# A Three-Helix Minibinder for the BclA C-Terminal Domain

The target is a *Bacillus* protein containing a BclA C-terminal domain. The site is a largely nonpolar surface of strands and adjoining loops, rich in leucine and alanine.

Target sequence: MSVLLGGTNVPLPNNQNIGPGMTVSGGNTVFTAANAGNYYISYTINITAALLVSSRITINGAPLAGTINAPALATTSFSATIITTLAAGSAISLQLFGLLAVATLSTTTPGAVLTIIRLS

Starting binder, 71 residues: SNAANLSPEEIKKLRRKALRILRRRRRKAKKKGDEEAAQAAEILIEIVEADPDGEIFKNLTDEQVEILESY

Predicted complex (target, then binder):
């Protein structure tokens, strides 16, 4: 259960495949790219209940254009895909933000997948 | 994101609308036998009800307000 009034980084602890050049911090919420380059970034999120919730990728805490799902009244499924250039040391997070969201009643994380691949 | 400039009266109206929506969703979930969704809606209702001044609504963006009002 969560109230999202400023954005909540989504933890992604399960089924990680972390290659060289990526480190994880912030309780599995922050993925830092060591090298500058062009990156493929894709996510899906599925939660149980929501009121006026949106999703996005942040780079160093700032929203990444093209990854923001427009707010919707009660949408509980979110996705976006983008290719973007990142500077060395960029910190990547997946966020839910908006008014109110409930992921589960059992303390499990939201059903979420984040894919980050350096292309060049 | 740009927060809307909401008056106390507008906040109360949005809060009432949100509760109406959540209560309808709880009803629909119960009809479908979706206990998790029904319980989730109940929790959201309780959070909004515990906030009589609508503090959680004060920072809604214009886009979010438009969505809520259109429903």
């Amino acid at each position: 259960m969560s109230v999202l009034l400023g954005g909540t980084n989504v933890p992604l602890p399960n089924n990680q495949n972390i290659g060289p050049g990526m480190t994880v911090s912030g309780g599995n919420t922050v993925f830092t790219a060591a090298n500058a380059g062009n990156y493929y970034i894709s996510y899906t999120i599925n939660i149980t209940a929501a009121l006026l919730v949106s999703s996005r990728i942040t780079i160093n805490g700032a929203p990444l254009a093209g990854t923001i799902n427009a707010p919707a009244l009660a949408t509980t499924s979110f996705s976006a895909t983008i290719i973007t250039t990142l500077a060395a040391g960029s910190a990547i997070s997946l966020q839910l933000f908006g008014l109110l969201a409930v992921a589960t009643l059992s303390t499990t994380t939201p059903g979420a997948v984040l894919t980050i691949i350096r292309l060049s | 994101s740009n927060a809307a400039n909401l008056s106390p009266e507008e906040i109360k109206k949005l809060r009432r609308k949100a509760l109406r929506i959540l209560r309808r969703r709880r009803r629909k979930a119960k009809k479908k036998g979706d206990e998790e969704a029904a319980q989730a809606a109940e929790i959201l209702i309780e959070i909004v009800e515990a906030d009589p001044d609508g503090e959680i609504f004060k920072n809604l963006t214009d886009e979010q307000v438009e969505i809520l009002e259109s429903y």

Every structure and every effect on binding described here comes from computation rather than experiment. Each variant is compared with the parent sequence, the best design up to that point. Target residues are identified as such, and all others belong to the binder.

## The helical binding face

The first variant combines A18L in helix 1 with V48I in helix 2 and ranks level with the parent sequence. Leu18 rests against target Leu51, which alanine only grazed, while position 48 trades a faint contact with target Leu100 for one with target Leu51. Losses elsewhere, including Ile21 against target Leu73, may offset the gain.

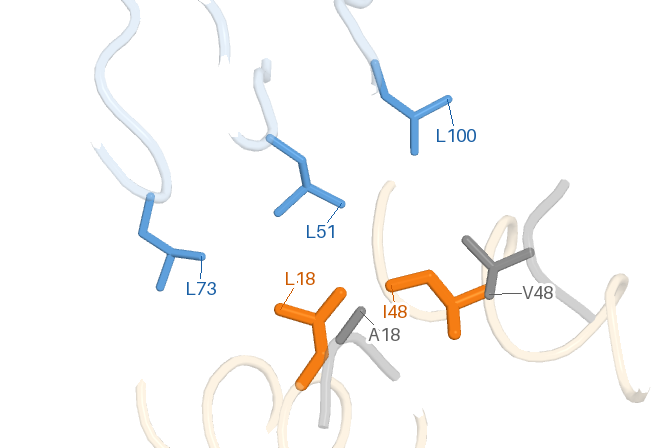
A18L and V48I near target Leu51, Leu73 and Leu100, with old side chains gray, new ones orange and target residues blue. Each close-up shows one of several predicted models, with close polar atoms joined by dashes; only those that persist from model to model count as bonds in the text.

I47M in helix 2 with Q64L in helix 3 is predicted to be tolerated, without benefit. Position 47 moves from target Val3 to target Ser2 and Leu100. Leu64 still meets target Leu52 and Pro71, but cannot make glutamine's hydrogen bond to the backbone of target Leu52.

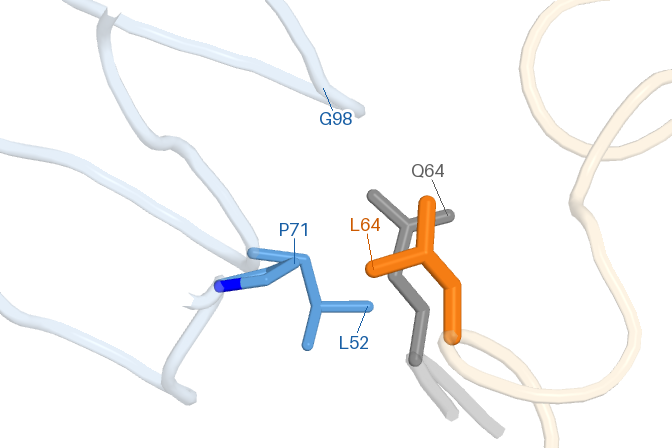
Q64L with target Leu52, Pro71 and Gly98.

R25L, in helix 1, leaves the ranking essentially unchanged. Leucine lies against target Ala74 as arginine did, suggesting that this contact needs no charge. The starting design remains the parent sequence.

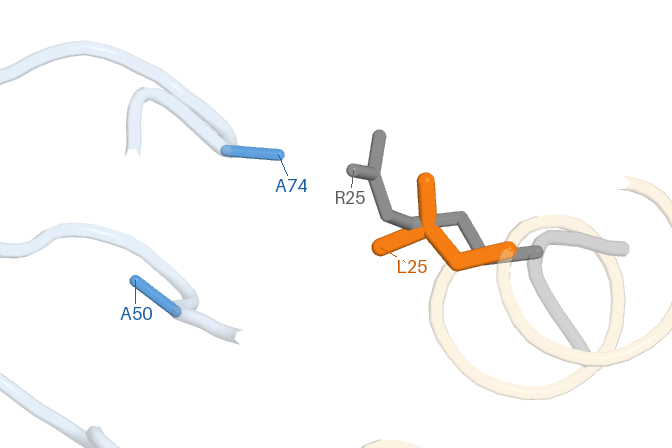
R25L with target Ala50 and Ala74.

A variant carrying I21V in helix 1 and L44I in helix 2 ranks higher. Val21 retains the contact with target Leu73. Where Leu44 met target Leu100 and Val102, Ile44 spans target Ala49, Ala50, Leu51 and Val102, and Phe57 now reaches target Leu51 too. Isoleucine branches closer to the backbone, which may suit this patch of small side chains, although neither replacement is tested alone. Both are carried forward.

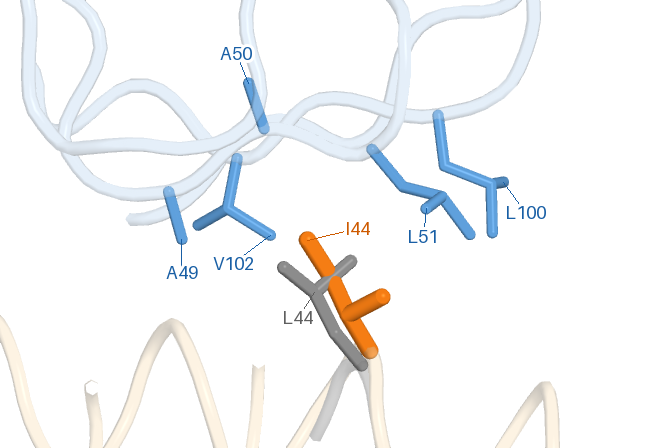
L44I with target Ala49, Ala50, Leu51, Leu100 and Val102, the old binder overlaid on the new pose.

## Helices 2 and 3 along the target's strands

Pairing L60I, in the loop before helix 3, with L68F in that helix is predicted to be severely damaging. Both original leucines touch target Leu52, and Leu68 also meets target Leu73. The variant cannot be placed reliably on the target, so a poor fit of the new shapes is only an inference.

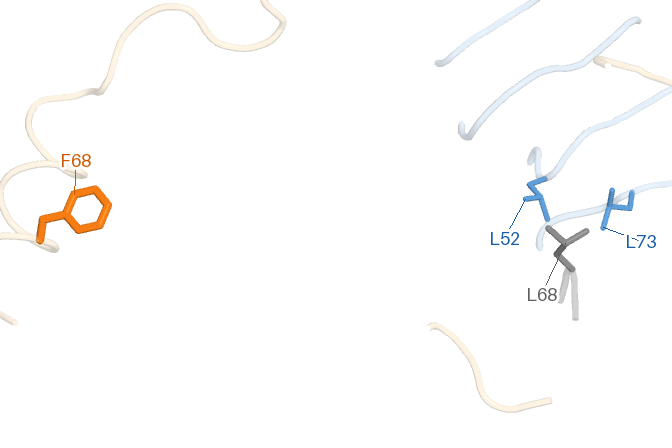
L68F with target Leu52 and Leu73, the variant overlaid on the earlier pose.

A18E with I47Y also ranks far lower, and its binding geometry is uncertain. The pair puts a charge at a position bordering target Leu51 and a large ring where isoleucine met target Leu100. Either could be responsible.

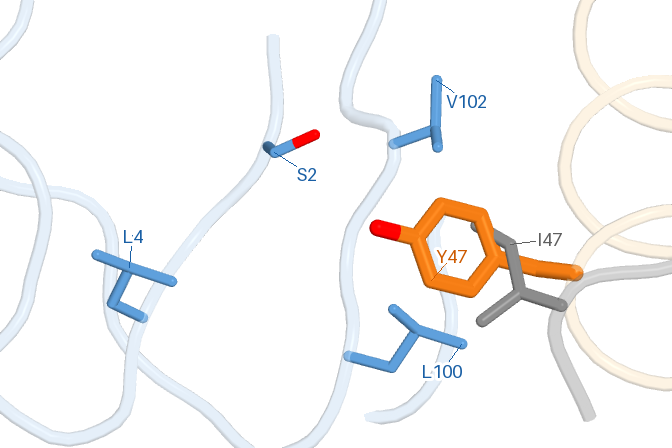
I47Y with target Ser2, Leu4, Leu100 and Val102.

The variant with I44W and L68Y ranks much lower, again without a dependable model of the complex. Ile44 and Leu68 both lie directly against nonpolar target side chains, where aromatic rings plausibly lack room.

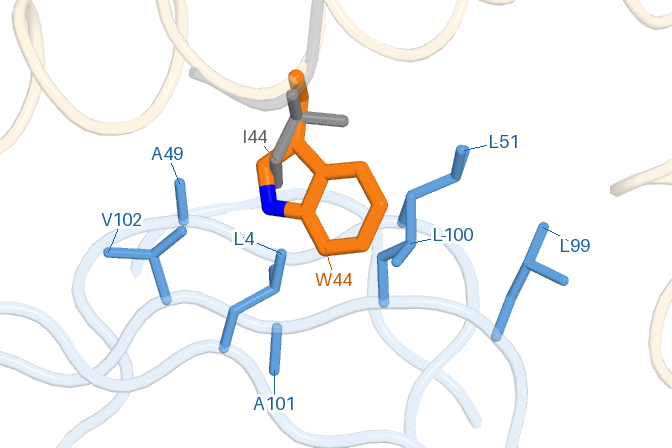
I44W with target Ala49, Leu51, Leu100, Val102 and neighbors, the variant overlaid on the earlier pose.

I43H, in helix 2, is predicted to be damaging. Isoleucine leans on target Val102, whereas the more polar histidine only brushes target Thr104. Ala40 also loses target Val102, and a new hydrogen bond from Glu36 to the backbone of target Thr107 apparently fails to compensate.

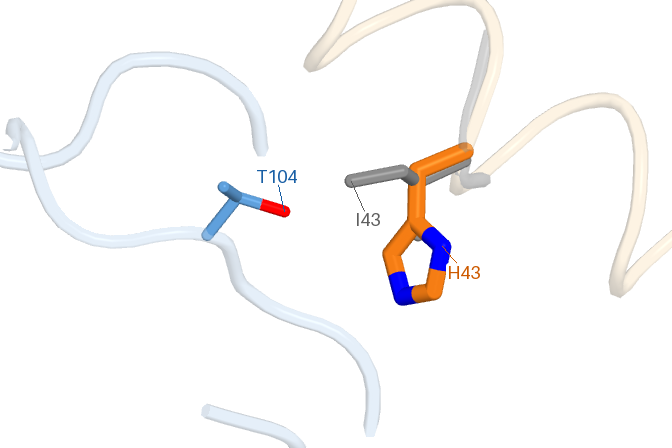
I43H with target Thr104, the old binder overlaid on the new pose.

With Q64Y, the design ranks lower. Tyrosine keeps the contacts with target Leu52 and Pro71, but hydrogen-bonds to target Ser54 instead of the backbone of target Leu52, and Glu63 loses target Pro71. Since the earlier Leu64 variant tolerates losing that backbone bond, the ring's bulk is the likelier difficulty.

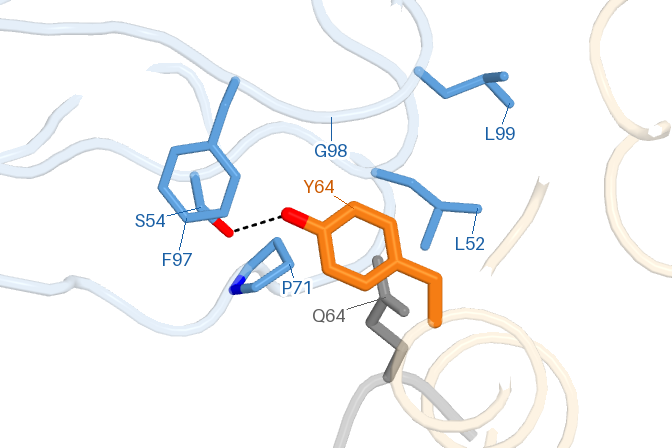
Q64Y with target Leu52, Ser54, Pro71 and Leu99.

## Helix 2 and the following loop

Combining A37R in helix 2 with I56M in the loop is predicted to be advantageous. Alanine scarcely reached target Thr48, while the long arginine extends to target Thr75. Met56 exchanges isoleucine's firm contact with target Leu99 for light ones with target Leu51, Leu99 and Leu100. Glu36 also gains target Met1 and Thr48, and Ile44 gains target Leu100. The benefit cannot be assigned to one replacement, and both enter the parent sequence.

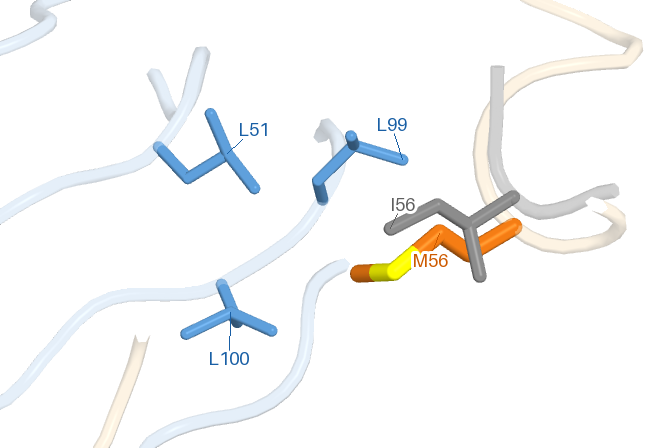
I56M with target Leu51, Leu99 and Leu100.

L60F ranks far lower. Phenylalanine touches target Leu52 and Leu99 just as leucine does, but Gln64 loses both its contact and its hydrogen bond with target Leu52, and Ile43 parts from target Val102. The larger ring seems to keep its own partners at its neighbors' expense.

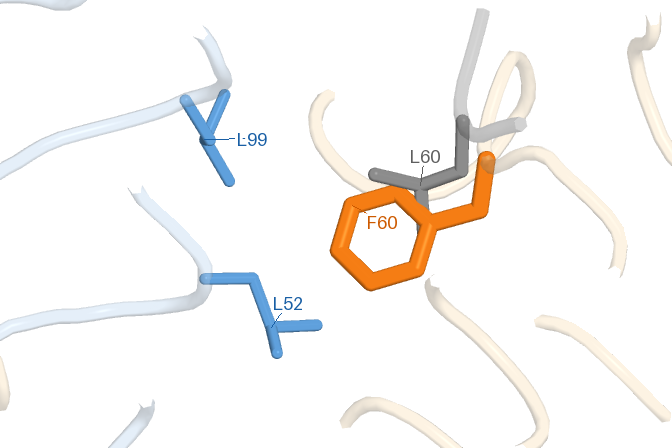
L60F with target Leu52 and Leu99.

For M56A together with E63N in helix 3, the predicted damage is large. Both side chains shorten: Ala56 keeps only a faint contact with target Leu99, and Asn63 hardly reaches target Pro71, which glutamate covered. Leu60 loses target Leu99, while Glu36 and Gln39 lose target Met1, suggesting a general loosening.

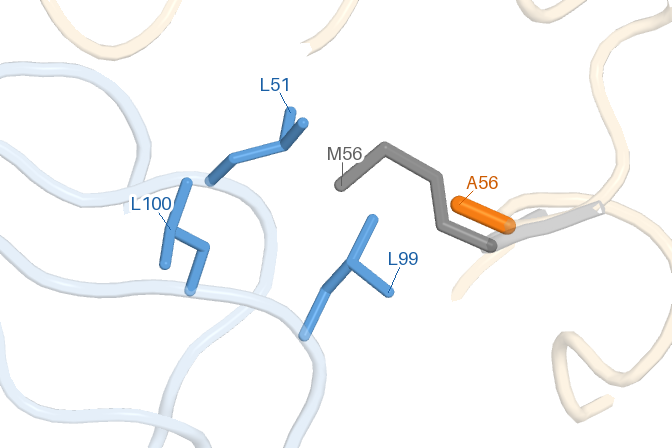
M56A with target Leu51, Leu99 and Leu100.

The variant bearing V21L and A40Y ranks much lower. Leu21 preserves the contact with target Leu73. Ala40, however, nestles among target Met1, Thr48 and Val102, and tyrosine retains only target Thr48. Nearby Glu36 loses contacts, including its hydrogen bond to target Thr104.

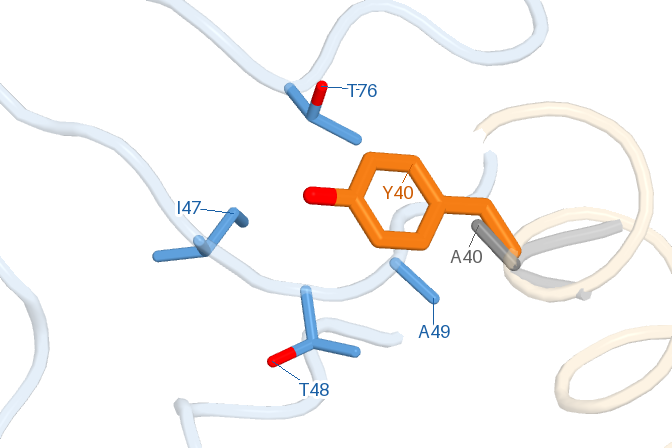
A40Y with target Ile47, Thr48, Ala49 and Thr76, the old binder overlaid on the new pose.

A40M alone is predicted to be strongly damaging. Methionine meets target Thr48 and Ala49 but gives up target Met1 and Val102, and Glu36 again loses its bond to target Thr104. Both results suggest that a small residue here lets helix 2 approach closely.

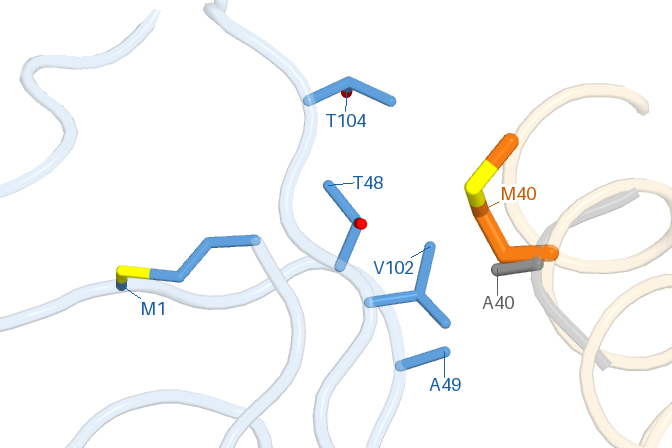
A40M with target Met1, Thr48, Ala49, Val102 and Thr104.

## Helix 1

A18Q ranks far below the parent sequence. Alanine makes only glancing contact with target Leu51, yet glutamine leaves the complex without a reliable predicted arrangement. A polar amide may be poorly suited to this nonpolar neighborhood.

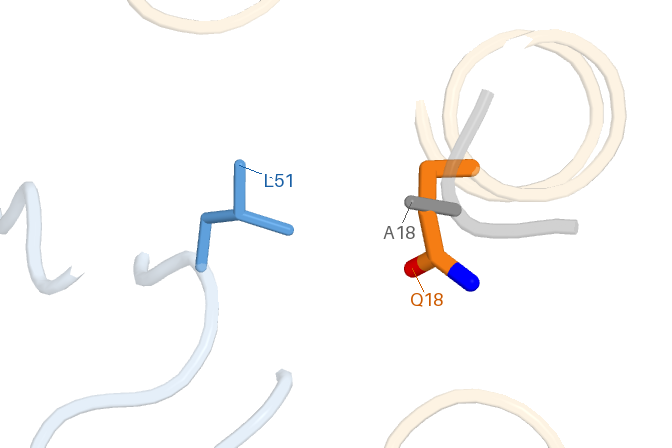
A18Q beside target Leu51.

The predicted effect of A18F is likewise very damaging, with no trustworthy placement of the binder. Phenylalanine is nonpolar, so polarity cannot explain everything at this position. Space may be limited, although leucine was tolerated alongside V48I in the starting design.

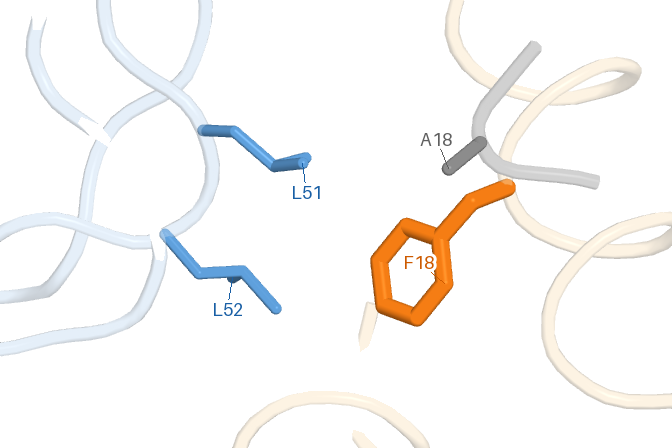
A18F beside target Leu51 and Leu52.

A18M combined with the loop replacement F57I ranks much lower. Met18 makes fuller contact with target Leu51 than alanine, but Ile57 has no lasting target partner, whereas phenylalanine bridged target Leu51 and Leu99. Helix 2 also loses contacts with target Met1. Removing the ring is a plausible cause, though methionine may contribute.

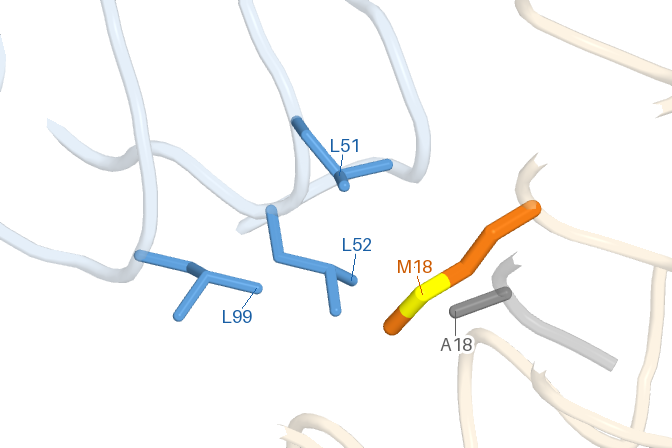
A18M with target Leu51, Leu52 and Leu99.

R25L, now made in the current parent sequence, ranks higher and is retained. Leucine keeps the contact with target Ala74 and gives up a hydrogen bond that arginine makes here to the backbone of target Leu73. The contacts do not explain the gain. The same replacement was neutral earlier, so its value appears to depend on the surrounding sequence.

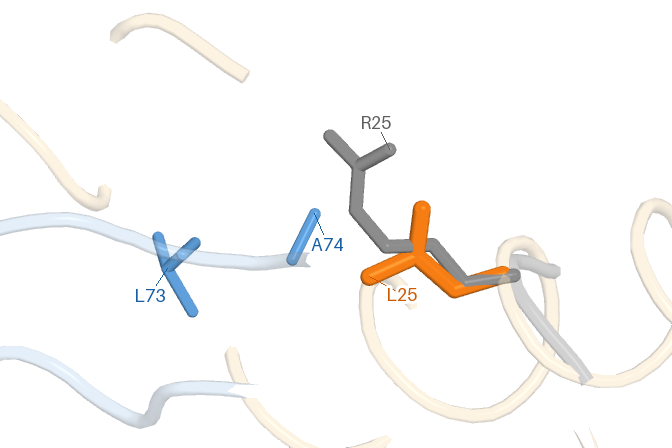
R25L with target Leu73 and Ala74.

## The assembled interface

The best design carries I21V, R25L, A37R, L44I and I56M. It ranks far higher than the starting binder, and its interface is predicted with confidence.

Final sequence: SNAANLSPEEIKKLRRKALRVLRRLRRKAKKKGDEERAQAAEIIIEIVEADPDGEMFKNLTDEQVEILESY

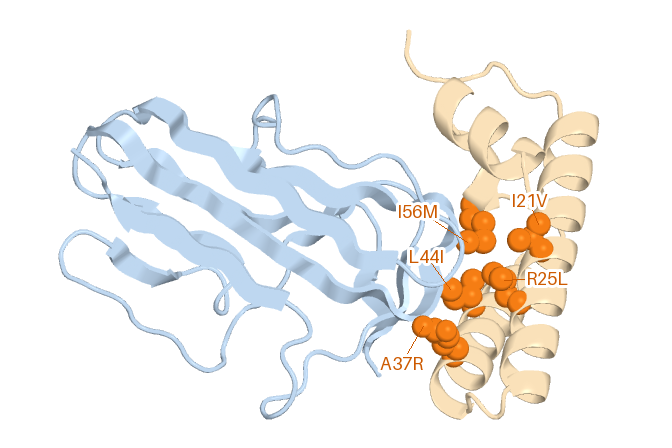
The final complex, with the target pale blue, the binder pale orange and side chains that differ from the start as orange spheres.

The predictions favor a closely fitted nonpolar center. Ile44 covers target Ala49, Ala50, Leu51, Leu100 and Val102, flanked by aliphatic Ile43 and Ile47, while position 40 needs to stay small. Aromatic Phe57 bridges target Leu51 and Leu99, with Met56 beside it. Leu60, Ile67 and Leu68 gather around target Leu52, and Val21 and Leu25 meet target Leu73 and Ala74.

Hydrogen-bonding side chains complete the modelled interface: Glu36 bonds to target Thr104, Arg37 to target Thr75, and Gln64 and Tyr71 to the backbone of target Leu52 and Leu73, respectively.

The predictions disfavor enlarging Ala40, placing histidine at 43, and introducing glutamine or phenylalanine at 18. New aromatic rings also fare poorly at 60 and 64 and, in paired replacements, at 44, 47 and 68. On this surface, they favor side chains that fit without displacing their neighbors' contacts.